Designing a minibinder for a Quesadillavirus minor tail protein

A tyrosine at the head of an aromatic cluster was the most distinctive residue of this site on the target, a Quesadillavirus minor tail protein or possibly one domain of it.

Target sequence: MTTYGLQFEQLQDPNDPESWATVTAPFQTVEAATAAQNYYASYFGDSARNFQVVSAPDPDWFDWNAGDPEDDATFSFGWSYTAPVYPYTVPMTYFTQVSPAIDFEQMQAGWAEDQAKPEEERAPDLKRIYAAKVVWQPVEATPGQ

Starting binder, 74 residues: MSEDEIIEQLILLVPAYSFESKEKILELAYEKIKEMSDDFSEEEVEKLLEVVKKLLKYIKRFSKNGFLSPKIKK

Predicted complex (target, then binder):
Amino acid sequence: MTTYGLQFEQLQDPNDPESWATVTAPFQTVEAATAAQNYYASYFGDSARNFQVVSAPDPDWFDWNAGDPEDDATFSFGWSYTAPVYPYTVPMTYFTQVSPAIDFEQMQAGWAEDQAKPEEERAPDLKRIYAAKVVWQPVEATPGQ
Amino acid sequence: MSEDEIIEQLILLVPAYSFESKEKILELAYEKIKEMSDDFSEEEVEKLLEVVKKLLKYIKRFSKNGFLSPKIKK
């Protein structure tokens, strides 16, 4: 199975012109990644540049628990949860690849924020997750031949 | 396209708009539904939009600088 992504450079601090970082956001289809490119280009303006649709094999996610890798350059970090959208059940994976420190901090912050909510307001089955660092490759713009 | 097939396409596409307002995402979903379905009544389209409204609660929950890659359950 293939995960698609939108890779681009993003200004991390609008007041620091040296704060550009490469960001990759995942999507399930080339169509979704292409739509995101158009939207992100409009939304971020000069704060984002050099968009490219990319792909990688689907990550092999593990549950993250205390004692597992932290802020480690060999991993990607994120969340998973199940969205009950009756009559459907939609599994969701949240991750963005920027740097190990940023990715890990965002994972922990989102977890802490959700855990601070009353139980009935928490995301169902929320898990912190990690995988071997995703290695992205460019995708040809043309749909399959 | 069946109602279920349209919803599957929306689940795959809507996360691309995670930073947009709820109202704008619903406009985009409406346009996409009309593009994919030429025989649904406005009442049927509104039913599909209610599913999208519910989905938005979960898409926007963790979408600060993060993004969703939802998988369709089989």

That tyrosine, target Tyr39, shared a helix with Tyr40, Tyr43 and Phe44, and a binder loop lay against all four. The binder's first and third helices reached target Tyr88 and Val85, respectively, while its short strand paired with the target backbone at Thr93. All structures and binding changes here were computed, not measured, with each outcome reflecting how a structure prediction model judged the variant's interface.

1. P70H replaced a proline in the binder's strand that touched target Met92 and made a backbone hydrogen bond to Gln28. The predicted effect was neutral, and the starting design remained the incumbent, the best so far. The binder shifted, His70 found no steady partner, and binder Lys71 lost its bonds to target Asp58 and Pro91. The contacts did not explain why these losses were tolerated.

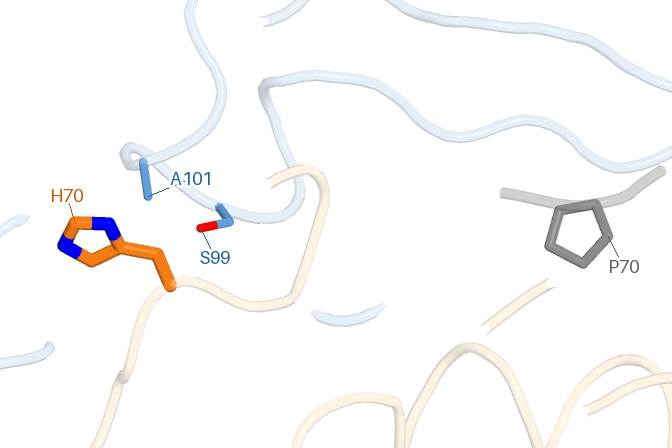
P70H near target Ser99 and Ala101, with the old binder overlaid on the new pose, the old side chain gray, the new one orange and target residues blue. Dashes in these pictures mark polar contacts in a single prediction; only those that persist from model to model count as bonds in the text.

2. Q9N shortened a glutamine in the binder's first helix that had no steady target contact. The predicted effect was positive, and the mutation was carried forward. Asn9 made no steady contact either, but binder Leu13 gained target Ala32, Leu28 gained target Tyr39, and Ser69 hydrogen-bonded to target Gln28. The benefit was probably indirect.

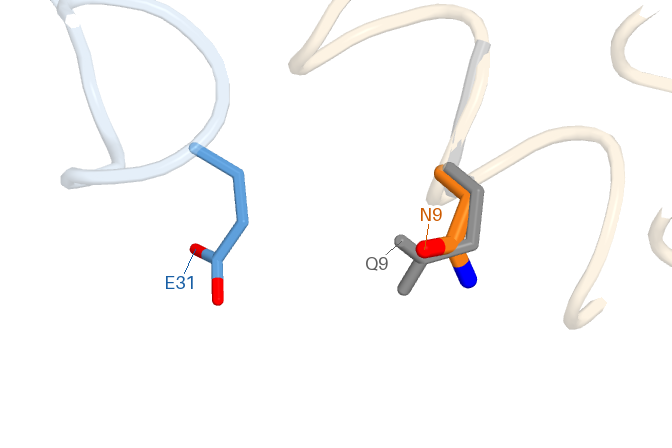
Q9N beside target Glu31.

3. L68V trimmed a leucine in the binder's strand that rested on target Tyr94. Predicted binding was essentially unchanged, so the incumbent stayed. Val68 still reached Tyr94, suggesting that a smaller hydrophobic side chain sufficed in this background.

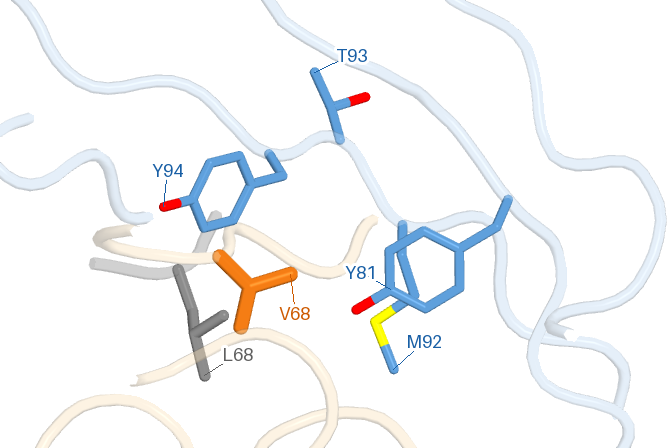
L68V with target Tyr81, Met92, Thr93 and Tyr94.

4. F19N/K73E changed two binder loop residues: Phe19, nestled among target Tyr40, Tyr43 and Phe44, and Lys73, which lay against target Pro91. The predicted effect was strongly negative. The binder could no longer be placed reliably. A small polar amide would plausibly fill the aromatic cluster poorly, although the charge reversal may also have mattered.

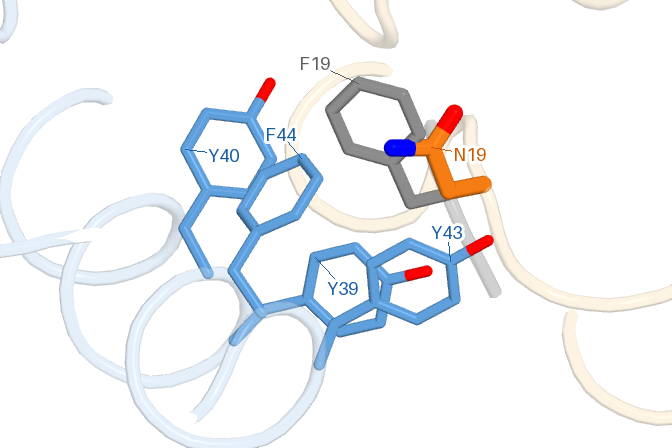
F19N at target Tyr39, Tyr40, Tyr43 and Phe44.

5. L12I/Y58V put beta-branched residues into two binder helices. Leu12 had touched target Gln28 and Thr29, while Tyr58 lay against target Tyr81, Ala83 and Pro84 and made backbone hydrogen bonds to Tyr81 and Tyr94. The pair had a large negative predicted effect and left the binding position uncertain. Losing the broad ring or weakening the helices could have been responsible.

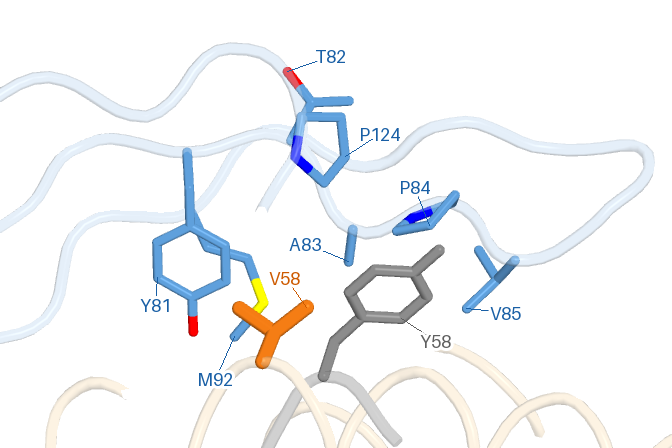
Y58V among target Tyr81, Ala83, Pro84 and their neighbors.

6. L28K placed a charge in the binder's second helix, where leucine had contacted target Tyr39. Here the predicted effect was negative. Lys28 reached target Tyr43 instead and hydrogen-bonded to its backbone, while the binder moved and its Asp4 lost a hydrogen bond to target Tyr88. Hydrophobic contact with Tyr39 apparently suited this position better.

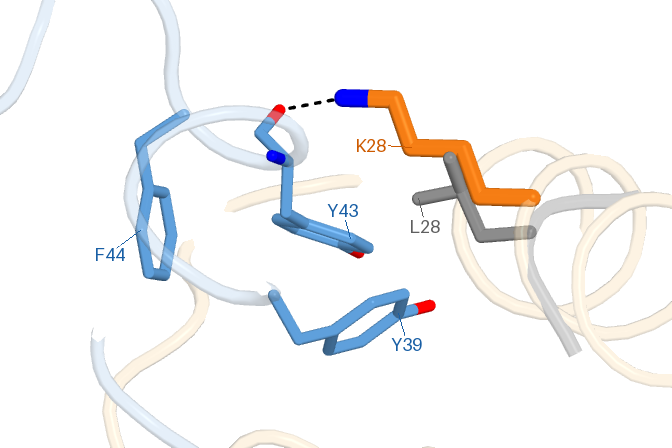
L28K near target Tyr39, Tyr43 and Phe44, with the old binder overlaid on the new pose.

7. L28R/L68R exchanged the binder leucines on target Tyr39 and Tyr94 for arginines. The predicted effect was again negative. In a shifted pose, Arg28 bonded to the backbone of target Tyr43 as lysine had, and Arg68 had no stable partner. The resemblance to trial 6 suggested that positive charge at position 28 contributed.

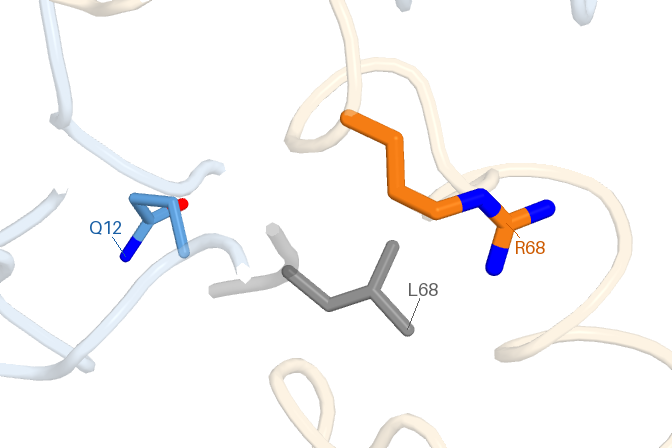
L68R near target Gln12, with the old binder overlaid on the new pose.

8. S69M/K74R altered the binder's strand serine, which touched target Pro26 and hydrogen-bonded to Gln28, and its terminal lysine, which had no steady contact. With a positive predicted effect, this variant became the incumbent. Met69 spread across target Thr3, Pro26, Phe27 and Gln28 and paired its backbone with Thr93, while Arg74 stayed free. Added nonpolar contact was the likelier cause, though neither mutation was tested alone.

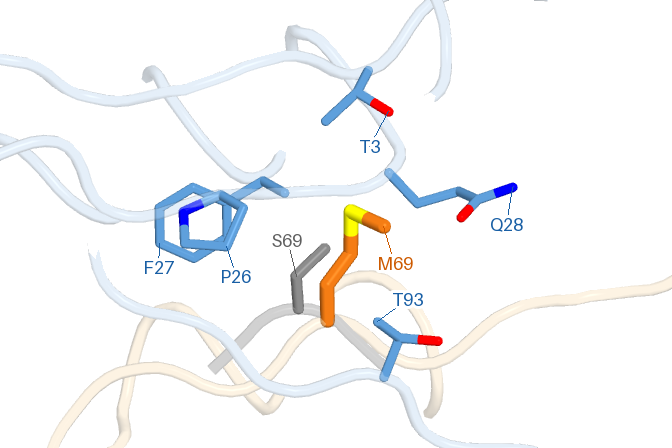
S69M with target Thr3, Pro26, Phe27, Gln28 and Thr93.

9. L68V/M69E changed adjacent residues of the binder's strand. Leu68 now touched target Tyr81, Met92 and Tyr94, and Met69 covered the patch around target Phe27. The predicted effect was sharply negative. Val68 only grazed target Gln10, and Glu69 kept neither the packing nor the backbone pairing. Because L68V had been neutral, albeit in an earlier background, charge on a largely nonpolar patch was the main suspect.

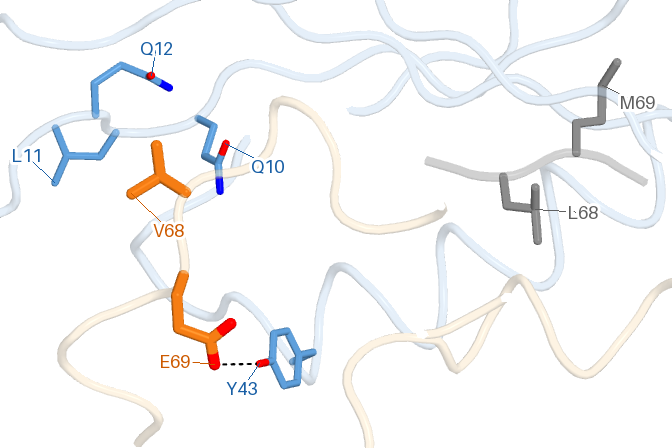
L68V/M69E near target Gln10, Leu11, Gln12 and Tyr43, with the old binder overlaid on the new pose.

10. E20D/R74I shortened a binder loop glutamate lying on target Tyr39 and replaced the free terminal arginine. A large negative effect was predicted. Asp20 still touched Tyr39 and Ile74 remained free, while contacts elsewhere with target Val23, Thr29 and Ala32 disappeared. These modest changes did not readily explain so large a drop.

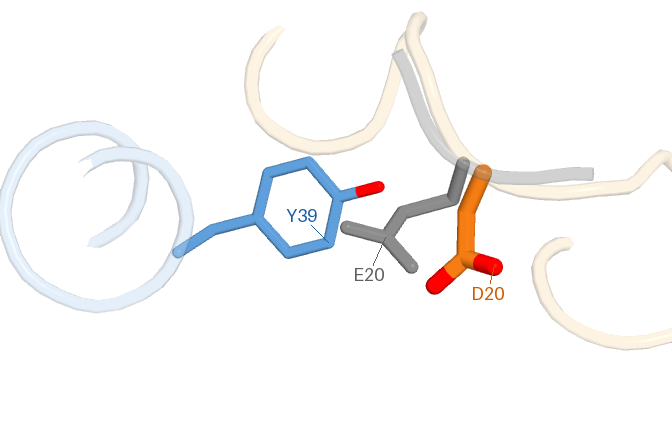
E20D beside target Tyr39.

11. L12H/E20R replaced binder Leu12, on target Gln28 and Thr29, and binder Glu20, on target Tyr39. The predicted effect was strongly negative. Arg20 hydrogen-bonded to Tyr39 and reached Tyr43, but His12 kept only Gln28, and binder Leu13 and Leu55 lost target Ala32 and Val85. Lost helix packing may have outweighed the local gain.

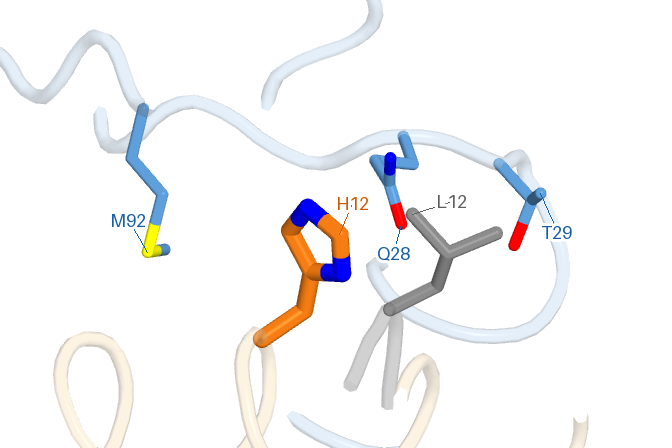
L12H with target Gln28, Thr29 and Met92.

12. K54I/R74S changed a lysine in the binder's third helix that just brushed target Val85 and Tyr86, along with the free Arg74. Together they had a markedly negative predicted effect. Ile54 settled on Val85, but the binder shifted and its first helix lost contacts with target Thr29, Ala32 and Ala35. As in trial 10, the terminal positive charge was gone, so it may have mattered without a steady contact.

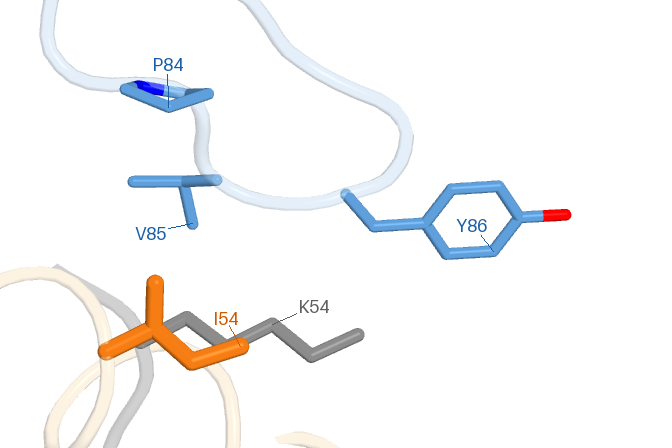
K54I beside target Pro84, Val85 and Tyr86.

13. P15N replaced a proline in the binder's first helix that sat against target Phe27. This mutation alone had a large negative predicted effect. Asn15 made no lasting contact, and neighboring binder residues lost target Thr29, Ala32 and Ala36. Proline's compact ring probably both fitted the aromatic surface and shaped this stretch of helix.

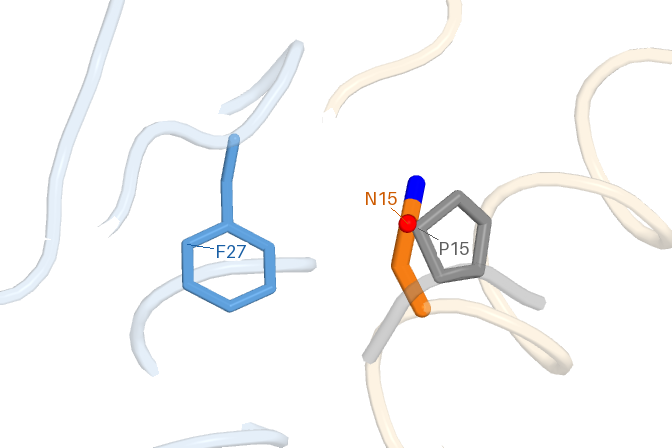
P15N beside target Phe27.

14. P15E/I72V changed the same proline on target Phe27, plus binder Ile72, a loop residue that skimmed target Gln28. The predicted effect was heavily negative. Glu15 touched Phe27 and hydrogen-bonded to the Gln28 backbone, and Val72 met target Asp13, but the pose shifted and other first-helix contacts were lost. As with asparagine, a flexible polar residue seemed a poor substitute for proline.

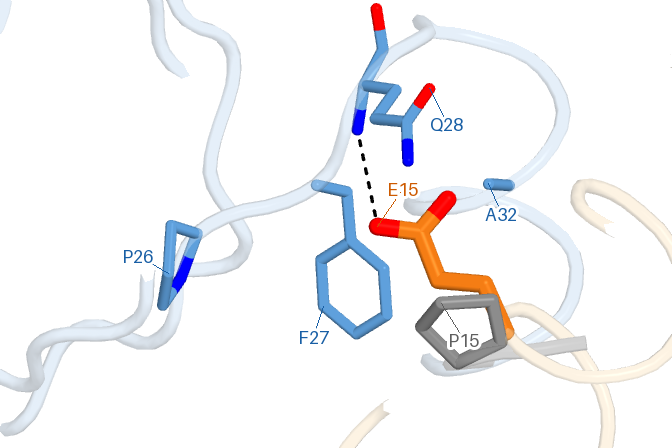
P15E with target Pro26, Phe27, Gln28 and Ala32.

15. F62L/I72E replaced binder Phe62, a loop residue against target Tyr81 and Tyr94, and Ile72, at the edge of target Gln28. The prediction was strongly negative. Leu62 held no steady contact, Glu72 met target Pro14, and the binder moved. The aromatic surface may have needed a flat ring, though the added charge could have shared the blame.

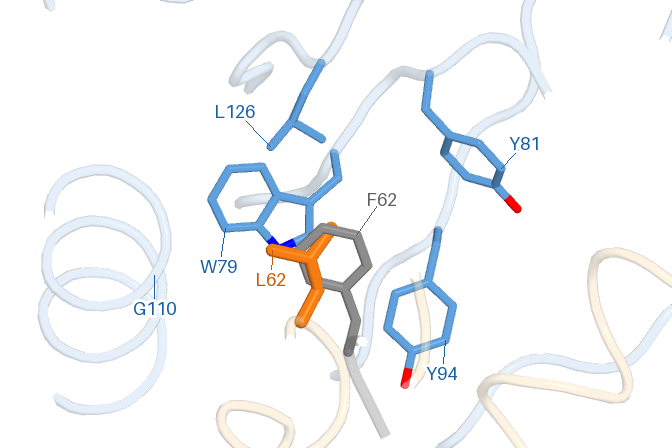
F62L among target Trp79, Tyr81, Tyr94, Gly110 and Leu126.

16. F19W/K71L enlarged the binder's ring against target Tyr40, Tyr43 and Phe44 and replaced binder Lys71, whose backbone paired with target Pro91. The predicted effect was severely negative, and no dependable pose emerged. Taken with trial 4, this hinted that the cluster preferred phenylalanine's size as well as its chemistry, but both trials carried a second mutation.

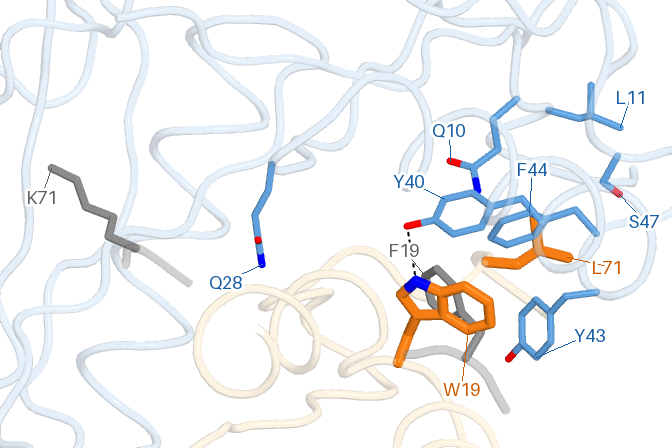
F19W/K71L with target residues including Gln28, Tyr40, Tyr43 and Phe44.

17. L12Y/P70A changed binder Leu12, on target Gln28 and Thr29, and binder Pro70, on target Met92. The predicted effect was positive, and both mutations entered the incumbent. Each new residue kept its predecessor's partners, while binder Leu55 gained target Val90 and Met92 and Tyr58 gained target Pro124. A broader side chain at position 12 or a less constrained strand may have seated the third helix better.

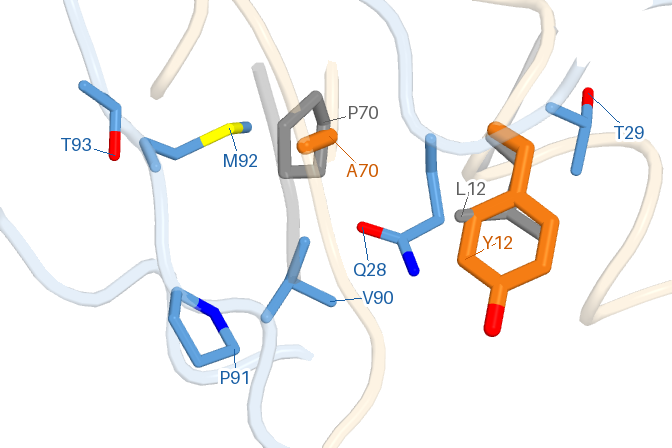
L12Y/P70A with target Gln28, Thr29 and Val90 through Thr93.

18. K60R/L68V altered binder Lys60, a loop residue that touched target Tyr81 and Ala123 and hydrogen-bonded to the Glu121 backbone, and binder Leu68, on target Tyr81, Met92 and Tyr94. The predicted effect was strongly negative. Arg60 merely grazed Tyr94, and Val68 retained only Tyr94. Arginine may have fitted lysine's niche poorly, or valine may have cost more than in trial 3, now that Leu68 had more partners.

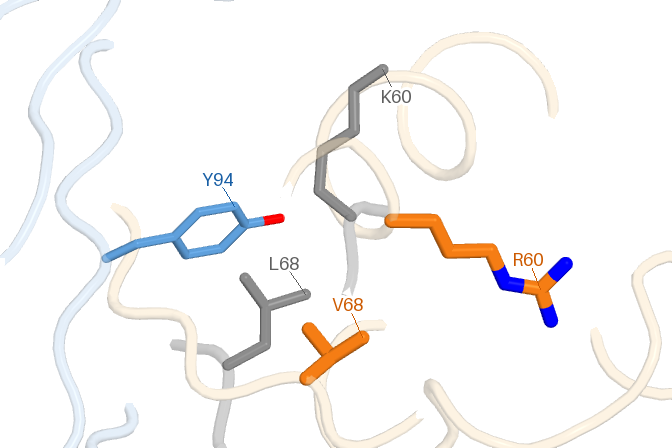
K60R/L68V near target Tyr94, with the old binder overlaid on the new pose.

The best design came from trial 17 and carried Q9N/L12Y/S69M/P70A/K74R. Its interface was confidently modelled, and its predicted binding was far better than that of the starting design.

Final sequence: MSEDEIIENLIYLVPAYSFESKEKILELAYEKIKEMSDDFSEEEVEKLLEVVKKLLKYIKRFSKNGFLMAKIKR

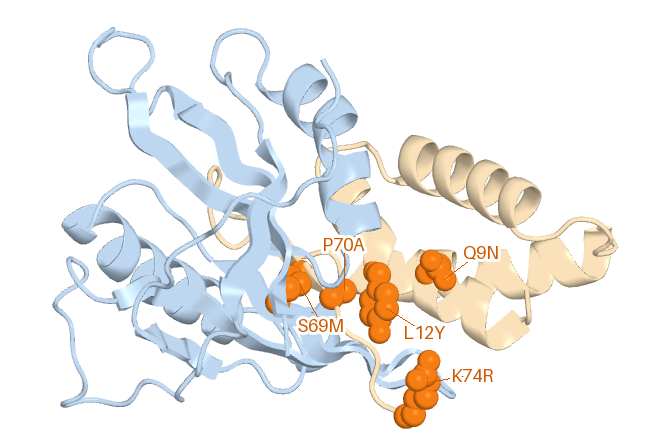
The final complex, with the target pale blue, the binder pale orange and side chains that differ from the start as orange spheres.

Against this target, the predictions favored rings on the aromatic and nonpolar patches: binder Phe19 among target Tyr40, Tyr43 and Phe44, binder Phe62 against target Trp79, Tyr81 and Tyr94, and binder Tyr58 over target Ala83 through Val85. Binder Pro15 on target Phe27 and the hydrophobic Leu28 on target Tyr39 had the cleanest support among the contacts, since each was replaced alone at a predicted cost.

They also favored a binder strand and tail paired with the target backbone at Phe95, Thr93, Pro91 and Thr89, with the strand presenting nonpolar Phe67, Leu68, Met69 and Ala70. Binder Asn9 seemed to help indirectly, while support for Tyr12, Lys60 and a positively charged last residue came only from paired mutations.

The predictions disfavored polar replacements at binder positions 15 and 19, positive charge at 28 and 68, negative charge at 69, smaller aliphatic residues at 58 and 62, and a bulkier ring at 19, though most of these were tested in pairs. A new hydrogen bond was a poor trade when it came with lost packing along the binder's first helix.